Minibinder mutations against the arsenate reductase ArsC

The binder covers a largely helical surface of the arsenate reductase ArsC from Pseudomonadota, where aromatic and leucine side chains lie beside a pair of arginines, with a strand and a long loop at the margins. All structures and outcomes described here are computed predictions, and none has been measured in the laboratory.

Target sequence: MSDRVFNVLFLCKGNSARSIIAEAYLRSRNNSRLRAFSAGSTPLGYVQPLALDVLREAGVSTEGLRSKSWNEFSGPNAPVMDLVINLCEETRGEDCPSWPGRPATAYWAIPDPAAIKGTEIQKRVAYAHALTYLKRRADFLEHFSPEQLANLARHKYTGPSLDDDQGATA

Starting minibinder, 79 residues in three helices: MSERERLKEELRELERNAPRVVDRFVRENPDLPEEEARRGAEAVRAIAREMQDDADAILAAGDNSMIQLLRAFIKEMEQ

In silico complex, binder last:
């Protein structure tokens, strides 16, 4: 029986743009085996209007999206995360909580659309690009079973290699 | 060769191999759904290409499980 729901937590600093977009998009996939969440280390307390705009323009529901602290996911009554994905440029988790269940961890190098200081059009393009990046990676997650994703936590990437994976699980 | 160039070379290898591996997989497994396998290979190619542009950020982070996911997909197709 494989009815287990795989919980994915997207992190960024403010939980106002990239992690919100990722949560909303993955949730919109309606995959019965995946559940999406988001949080921030220093939540802004609101969602960026342009993040909401890009989601609505893509037909993705924005219901229930809020900026929230990652402390909501570190307590004993929090949902146990299976995968934690850092979207922040500074992704060293030196202040990161000890997550219940020792989830797999990942860093997705995605440009921060909120950092753009140009025209309104340039800002909107940046948010559209962020959605495109996050869509592609989130869709790819749907290929893997919970067991496959959990196994990656035990075999962290150790740097560039031209050889086959060292110490691959047997 | 620098770590940055080695990372980019690994990503180029993933980008190049994905279509070759999926073509072989589909041929050898005609009863399995082709569309999902090809969609996964297209994702590997596209993500690997995008990551080549972000090599400095990836190296600074020190942990990139996305590369492991890309490699896992390829290995799964090769069995």
């Amino acid at each position: 029986m494989s009815d287990r729901v795989f919980n994915v937590l997207f992190l960024c600093k403010g939980n106002s743009a990239r992690s919100i977009i990722a949560e909303a998009y993955l949730r919109s996939r309606n995959n019965s085996r995946l559940r999406a969440f988001s949080a921030g280390s220093t939540p802004l307390g609101y969602v960026q209007p342009l993040a909401l705009d890009v989601l609505r323009e893509a037909g993705v529901s924005t219901e229930g999206l809020r900026s929230k602290s990652w402390n909501e996911f570190s307590g004993p009554n929090a949902p146990v995360m299976d995968l934690v994905i850092n979207l922040c440029e500074e992704t060293r988790g030196e202040d990161c909580p000890s997550w219940p269940g020792r989830p797999a961890t990942a860093y997705w190098a995605i440009p921060d659309p909120a950092a753009i200081k140009g025209t309104e059009i340039q800002k909107r393009v940046a948010y559209a690009h962020a959605l495109t990046y996050l869509k592609r990676r989130a869709d790819f997650l749907e290929h893997f079973s919970p067991e496959q994703l959990a196994n990656l936590a035990r075999h962290k990437y150790t740097g560039p290699s031209l050889d086959d994976d060292q110490g691959a699980t047997a | 060769m620098s770590e940055r160039e080695r990372l980019k070379e690994e990503l180029r290898e993933l980008e190049r191999n994905a279509p070759r591996v999926v073509d072989r997989f589909v041929r050898e497994n005609p009863d399995l759904p082709e569309e999902e396998a090809r969609r996964g290979a297209e994702a590997v190619r596209a993500i690997a290409r995008e990551m080549q542009d972000d090599a400095d950020a990836i190296l600074a982070a020190g942990d990139n499980s996305m590369i492991q996911l890309l490699r896992a997909f390829i290995k799964e197709m090769e069995q």

Helices 2 and 3 supply most of the starting interface. Each mutant is made from, and compared with, the best design so far, called the working design. Mutations are always in the binder.

N17E with S65T is predicted to strengthen binding. On helix 3, T65 keeps serine's contact with the target's A106 and adds a hydrogen bond to the backbone of its T105, perhaps because the branched side chain steadies the hydroxyl. Position 17, on helix 1, has no lasting contact either way, though its effect is not separated out. Both mutations are kept.

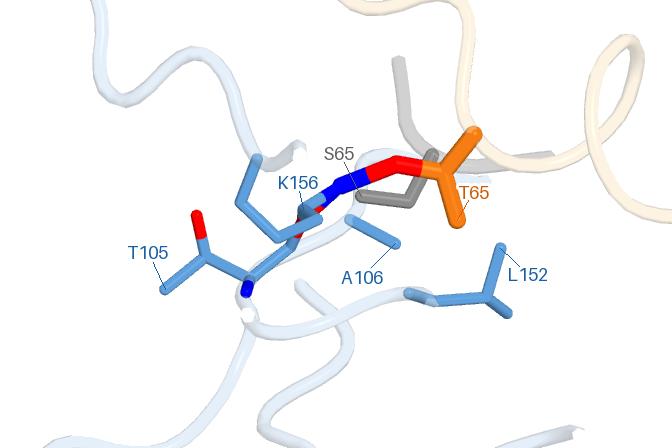
S65T beside target residues T105 and A106, with the old side chain gray, the new one orange and the target's residues blue. The close-ups each come from a single predicted structure, whose polar contacts are dashed; the text goes by what most predictions agree on, which may be fewer bonds.

A46G with I47Q, both on helix 2, ranks far worse and is dropped. A46 rests against the target's R136, and I47 against its R136, R137 and F140, but the mutant cannot be placed reliably. Glycine may loosen the helix, while glutamine brings a polar amide to a spot lined by an aromatic ring and arginine stems.

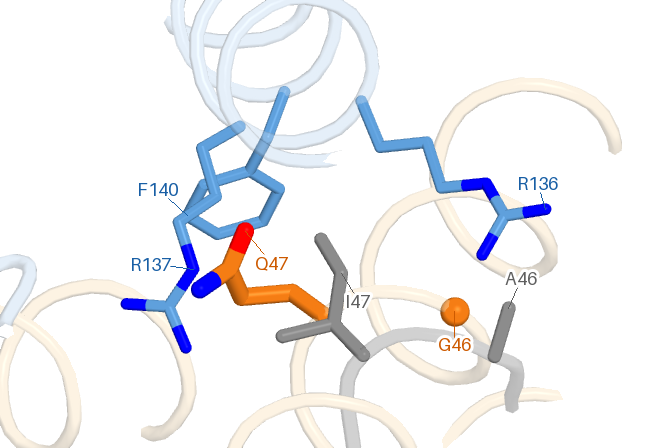
I47Q and A46G near the target's R136, R137 and F140.

The calculation strongly disfavors E50Y with L69Y, and the working design stands. E50, on helix 2, forms salt bridges with the target's R136 and R137, while L69, on helix 3, nestles among its F140, F144 and L152. The mutant has no dependable pose. Tyrosine cannot replace the charge at 50 and may be too bulky at 69.

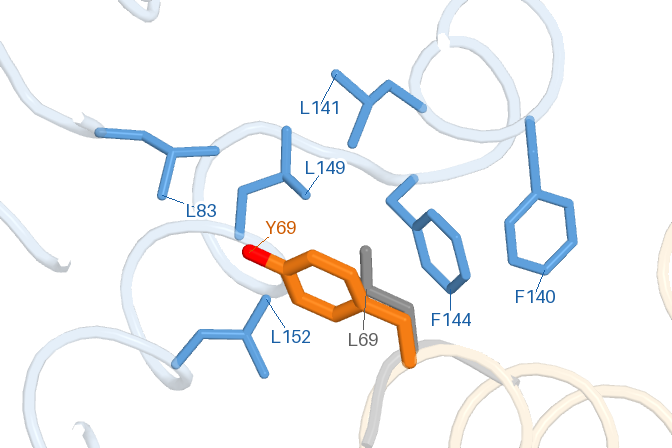
L69Y laid onto the earlier design's pose, among target residues including F140, F144 and L152.

T65Q with E76H, both on helix 3, is predicted to weaken binding and is not kept. T65 hydrogen bonds to the backbone of the target's T105, and E76 to its H143. The new side chains may fail to reproduce these bonds, but the mutant's placement is too uncertain to tell.

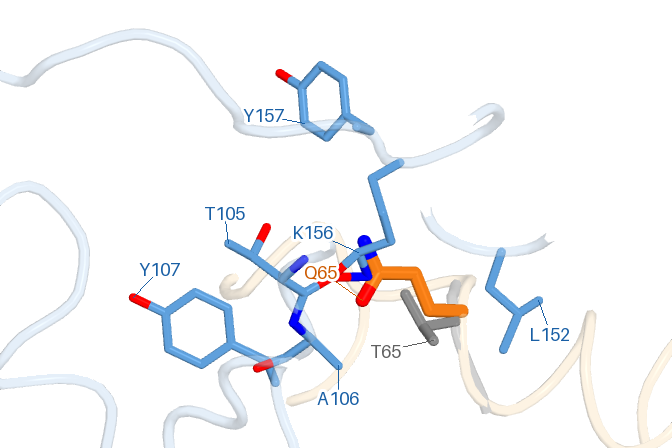
T65Q laid onto the earlier design's pose, near the target's T105, A106 and Y107.

A61P with G62E is predicted to be very harmful and is discarded. A61 ends helix 2 against the target's Y107, and G62, in the following loop, has no regular partner. No clear binding mode emerges for the mutant. Proline restricts the backbone and glutamate lacks glycine's freedom to turn, so a distorted connection to helix 3 is plausible.

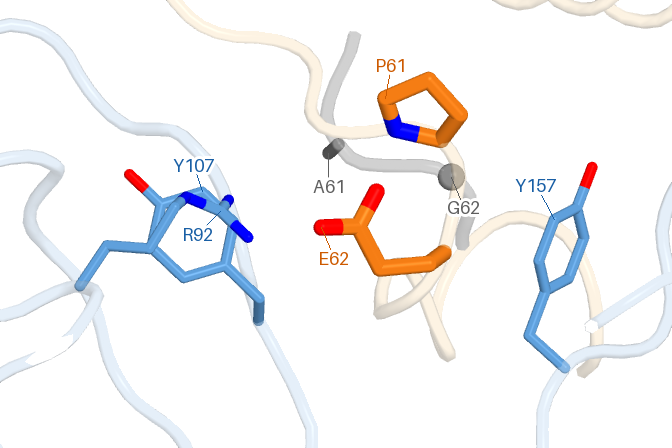
A61P and G62E with the target's R92, Y107 and Y157.

L7F with A72L ranks better. On helix 3, A72 only grazes the target's F144, whereas L72 lies against both F144 and Q148, suggesting that the longer side chain covers surface that alanine leaves open. Position 7, on helix 1, makes no consistent target contact in either form here. The pair enters the working design.

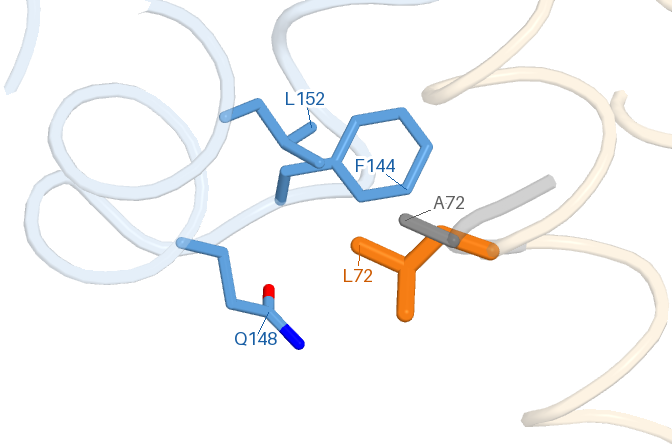
A72L beside the target's F144, Q148 and L152.

A60S with L72A is predicted to bind much more weakly, so A60 and L72 stay. Near the end of helix 2, S60 loses alanine's faint contact with the target's R92. A72 touches the target's F144 and L152 but no longer its Q148. This fits a preference for leucine at 72, although the serine may share the blame.

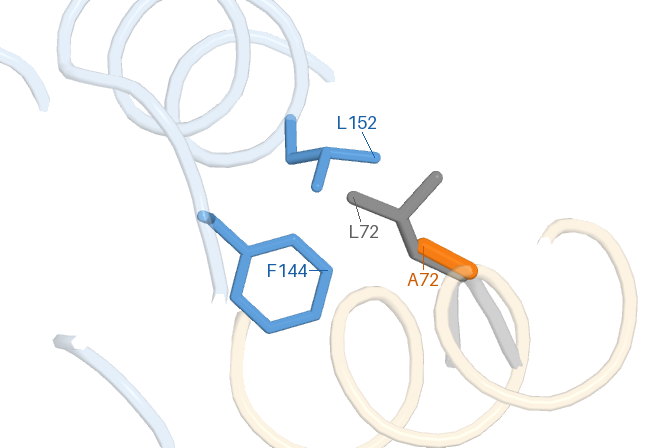
L72A near the target's F144 and L152, with the old binder laid onto the new pose.

I47A with M66H ranks far worse and is set aside. I47 and the helix 3 residue M66 both lean on the target's R137 and F140, and M66 also reaches its W108. The mutant cannot be positioned with confidence. Shrinking one nonpolar side chain and making the other polar probably undermines their shared packing.

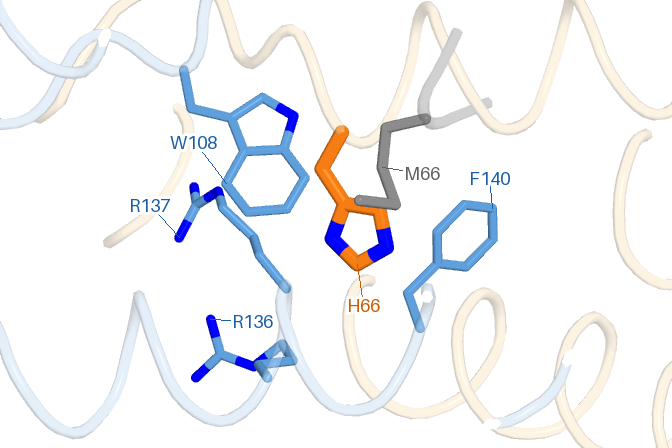
M66H among the target's W108, R136, R137 and F140.

A43L, on helix 2, is favored by the calculation and carried forward. Alanine meets only the target's F140, while leucine also reaches its R136 and D139. Binder E50 loses a contact with target Y133 along the way. As the sole mutation, A43L earns the credit, probably by filling more space along the target helix.

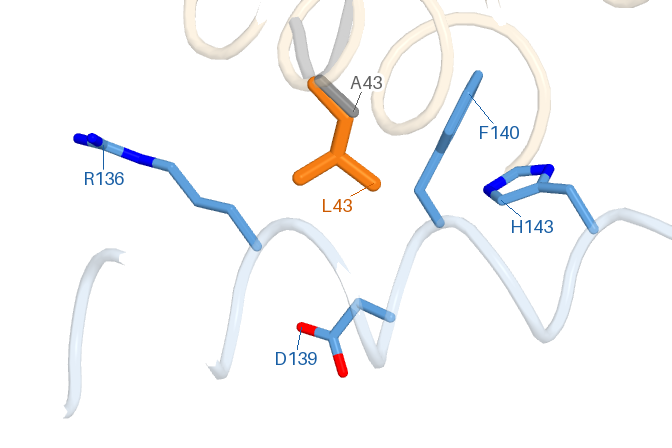
A43L by the target's R136, D139 and F140, with the old binder laid onto the new pose.

E50K with L70Q is predicted to weaken binding greatly, and neither is retained. The mutant's pose is unresolved, but the old contacts suggest reasons. Lysine puts a positive charge where E50 pairs with the target's R136 and R137, and glutamine puts a polar group where L70, on helix 3, covers its F140.

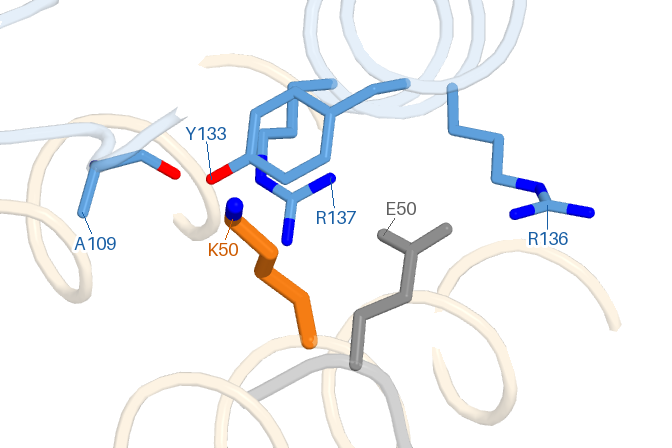
E50K laid onto the earlier design's pose, near the target's Y133, R136 and R137.

R6I with E50N is strongly disfavored, leaving the working design unchanged. R6, on helix 1, only brushes the target's P160, whereas E50 holds the salt bridges. No trustworthy pose is found. A shorter, neutral asparagine at 50 seems the likelier cause, though the two mutations are not tested apart.

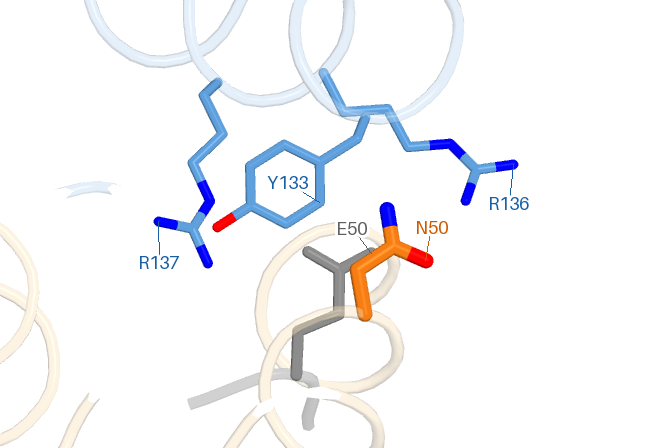
E50N with the target's Y133, R136 and R137.

E10Q with M51L ranks worse and is dropped. On helix 1, E10 hydrogen bonds to the target's Y157, but Q10 has no stable contact, perhaps because an amide accepts that bond less well than a carboxylate. Position 51, on helix 2, skims the target's R137 in both forms. The backbone of binder A61 also loses a hydrogen bond to target R92.

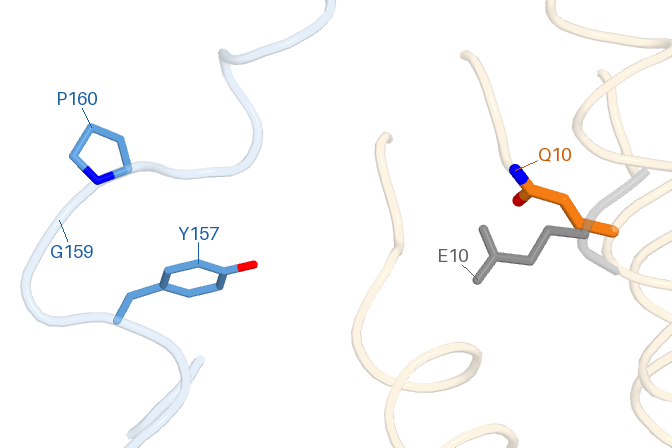
E10Q near the target's Y157, G159 and P160.

F73W with E76Q, both on helix 3, is predicted to bind more tightly and becomes the working design. F73 touches the target's F140, and the larger tryptophan spans both F140 and F144. Q76 preserves glutamate's hydrogen bond, at this stage to the target's Q148, and binder E10 gains contact with target P160. Broader aromatic packing is a reasonable explanation, but the credit belongs to the pair.

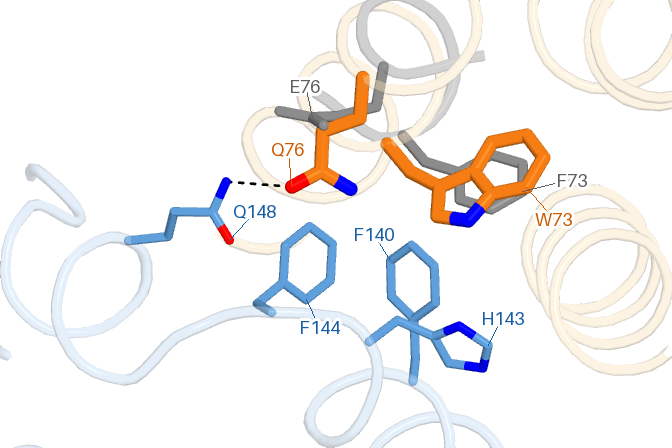
F73W and E76Q beside the target's F140, H143, F144 and Q148.

A46Y with E50F is predicted to be very harmful and is not adopted. Y46 stays against the target's R136, as alanine does. F50 lies on the target's H129 and Y133, and these ring contacts apparently do not make up for the lost salt bridges. Binder F7 and E10 also lose packing against the target's Y157 and P160, respectively.

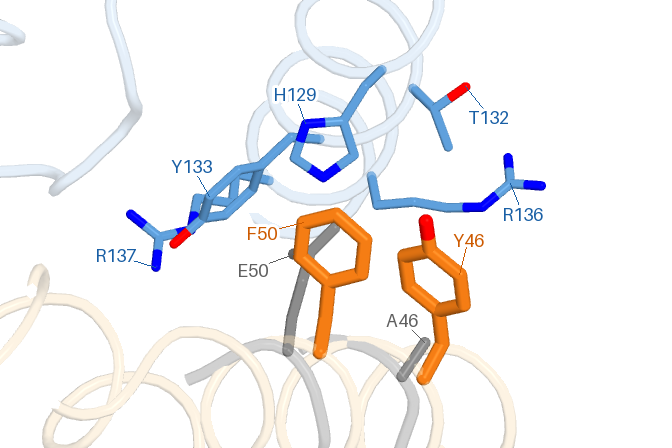
E50F and A46Y with the target's H129, Y133, R136 and R137.

A46F with I67F ranks about the same, so it is predicted to be harmless but is not carried forward. F46 still meets the target's R136. On helix 3, position 67 trades the target's Y157 for its L162, which binder N64 now also touches, while E10 loses its hydrogen bond to Y157. Gains and losses may cancel, and there appears to be room for a ring at 46.

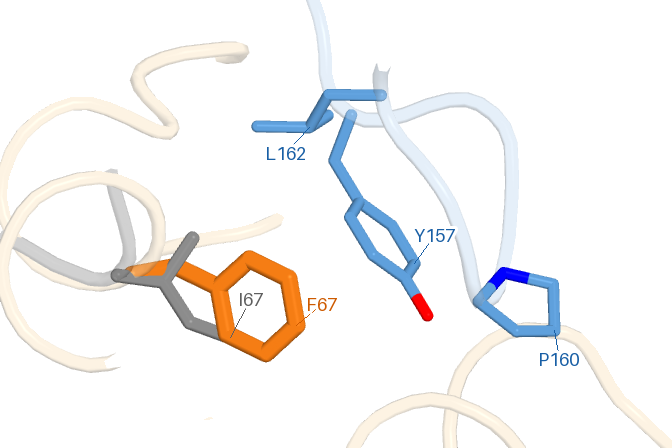
I67F near the target's Y157, P160 and L162.

The calculation disfavors E3K with L43E, and the working design is retained. E43 keeps contact with the target's F140 and hydrogen bonds to its H143, but gives up leucine's contacts with R136 and D139. On helix 1, position 3 exchanges a glancing touch on the target's Y157 for contact with its P160. The binder shifts, losing contacts at A61, T65 and Q68. A carboxylate near the target's acidic D139 may contribute.

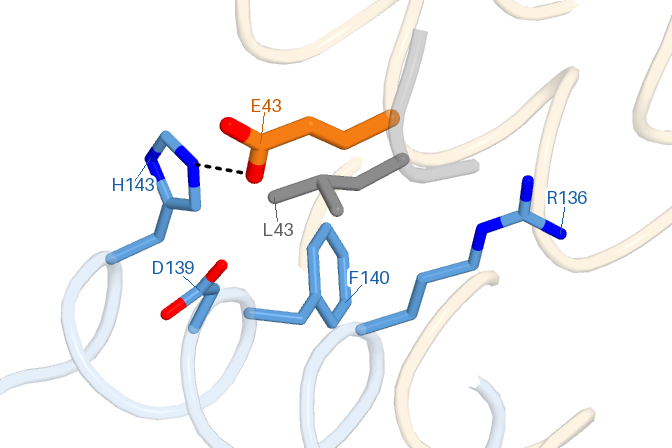
L43E among the target's R136, D139, F140 and H143.

M1R with E50F is predicted to bind far more weakly and is discarded. The binder's first residue has no persistent contact before or after. F50 spreads over the target's H129, T132, Y133 and R136 but forms no salt bridge, and binder Q68 loses its hydrogen bond to the backbone of target A153. Charge seems to matter more at 50 than added packing.

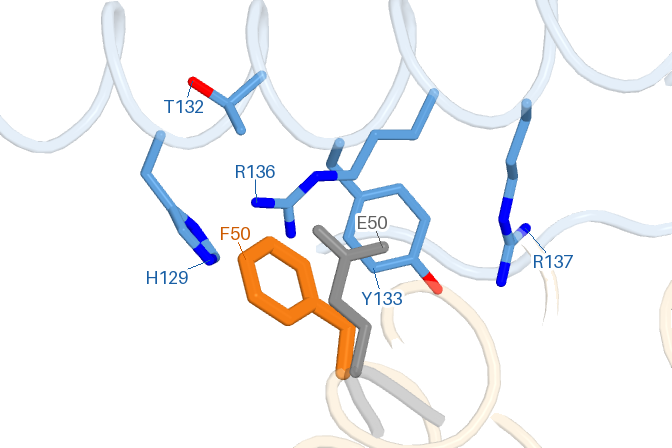
E50F beside the target's H129, T132, Y133, R136 and R137.

The best design overall is the F73W and E76Q mutant, which also carries L7F, N17E, A43L, S65T and A72L. It ranks far better than the start, and its interface is predicted with confidence.

Final sequence: MSERERFKEELRELEREAPRVVDRFVRENPDLPEEEARRGAELVRAIAREMQDDADAILAAGDNTMIQLLRLWIKQMEQ

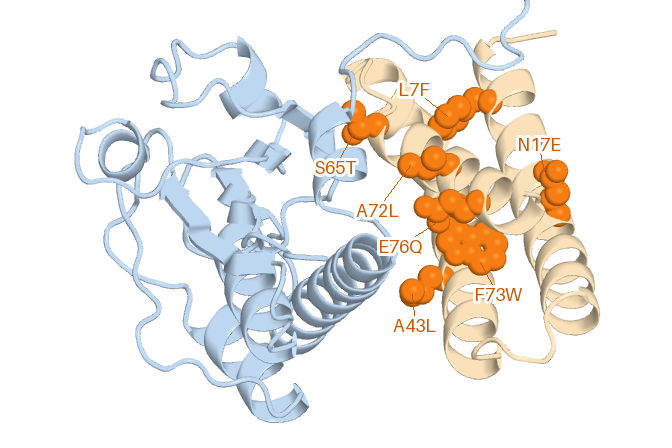
The whole final complex, with the target pale blue, the binder pale orange and the side chains that differ from the start as orange spheres.

The predictions favor a nonpolar binder face over the target's F140 and F144, built from L43, V44 and I47 on helix 2 and M66, L69, L70, L72 and W73 on helix 3. Larger hydrophobic side chains appear helpful at 43, 72 and 73, although only A43L is tested alone. Beside this face, they favor glutamate at 50 opposite the target's R136 and R137. Every mutant replacing it ranks far worse, albeit always with a second mutation.

Around the rim, the favored design offers hydrogen bonds from E10 to the target's Y157 and from Q76 to its Q148, with a compact threonine at 65 against the target strand. The predictions argue against shrinking the nonpolar face or adding polar groups to it, against aromatic, neutral or positive replacements at 50, and against proline and glutamate together at the turn formed by A61 and G62.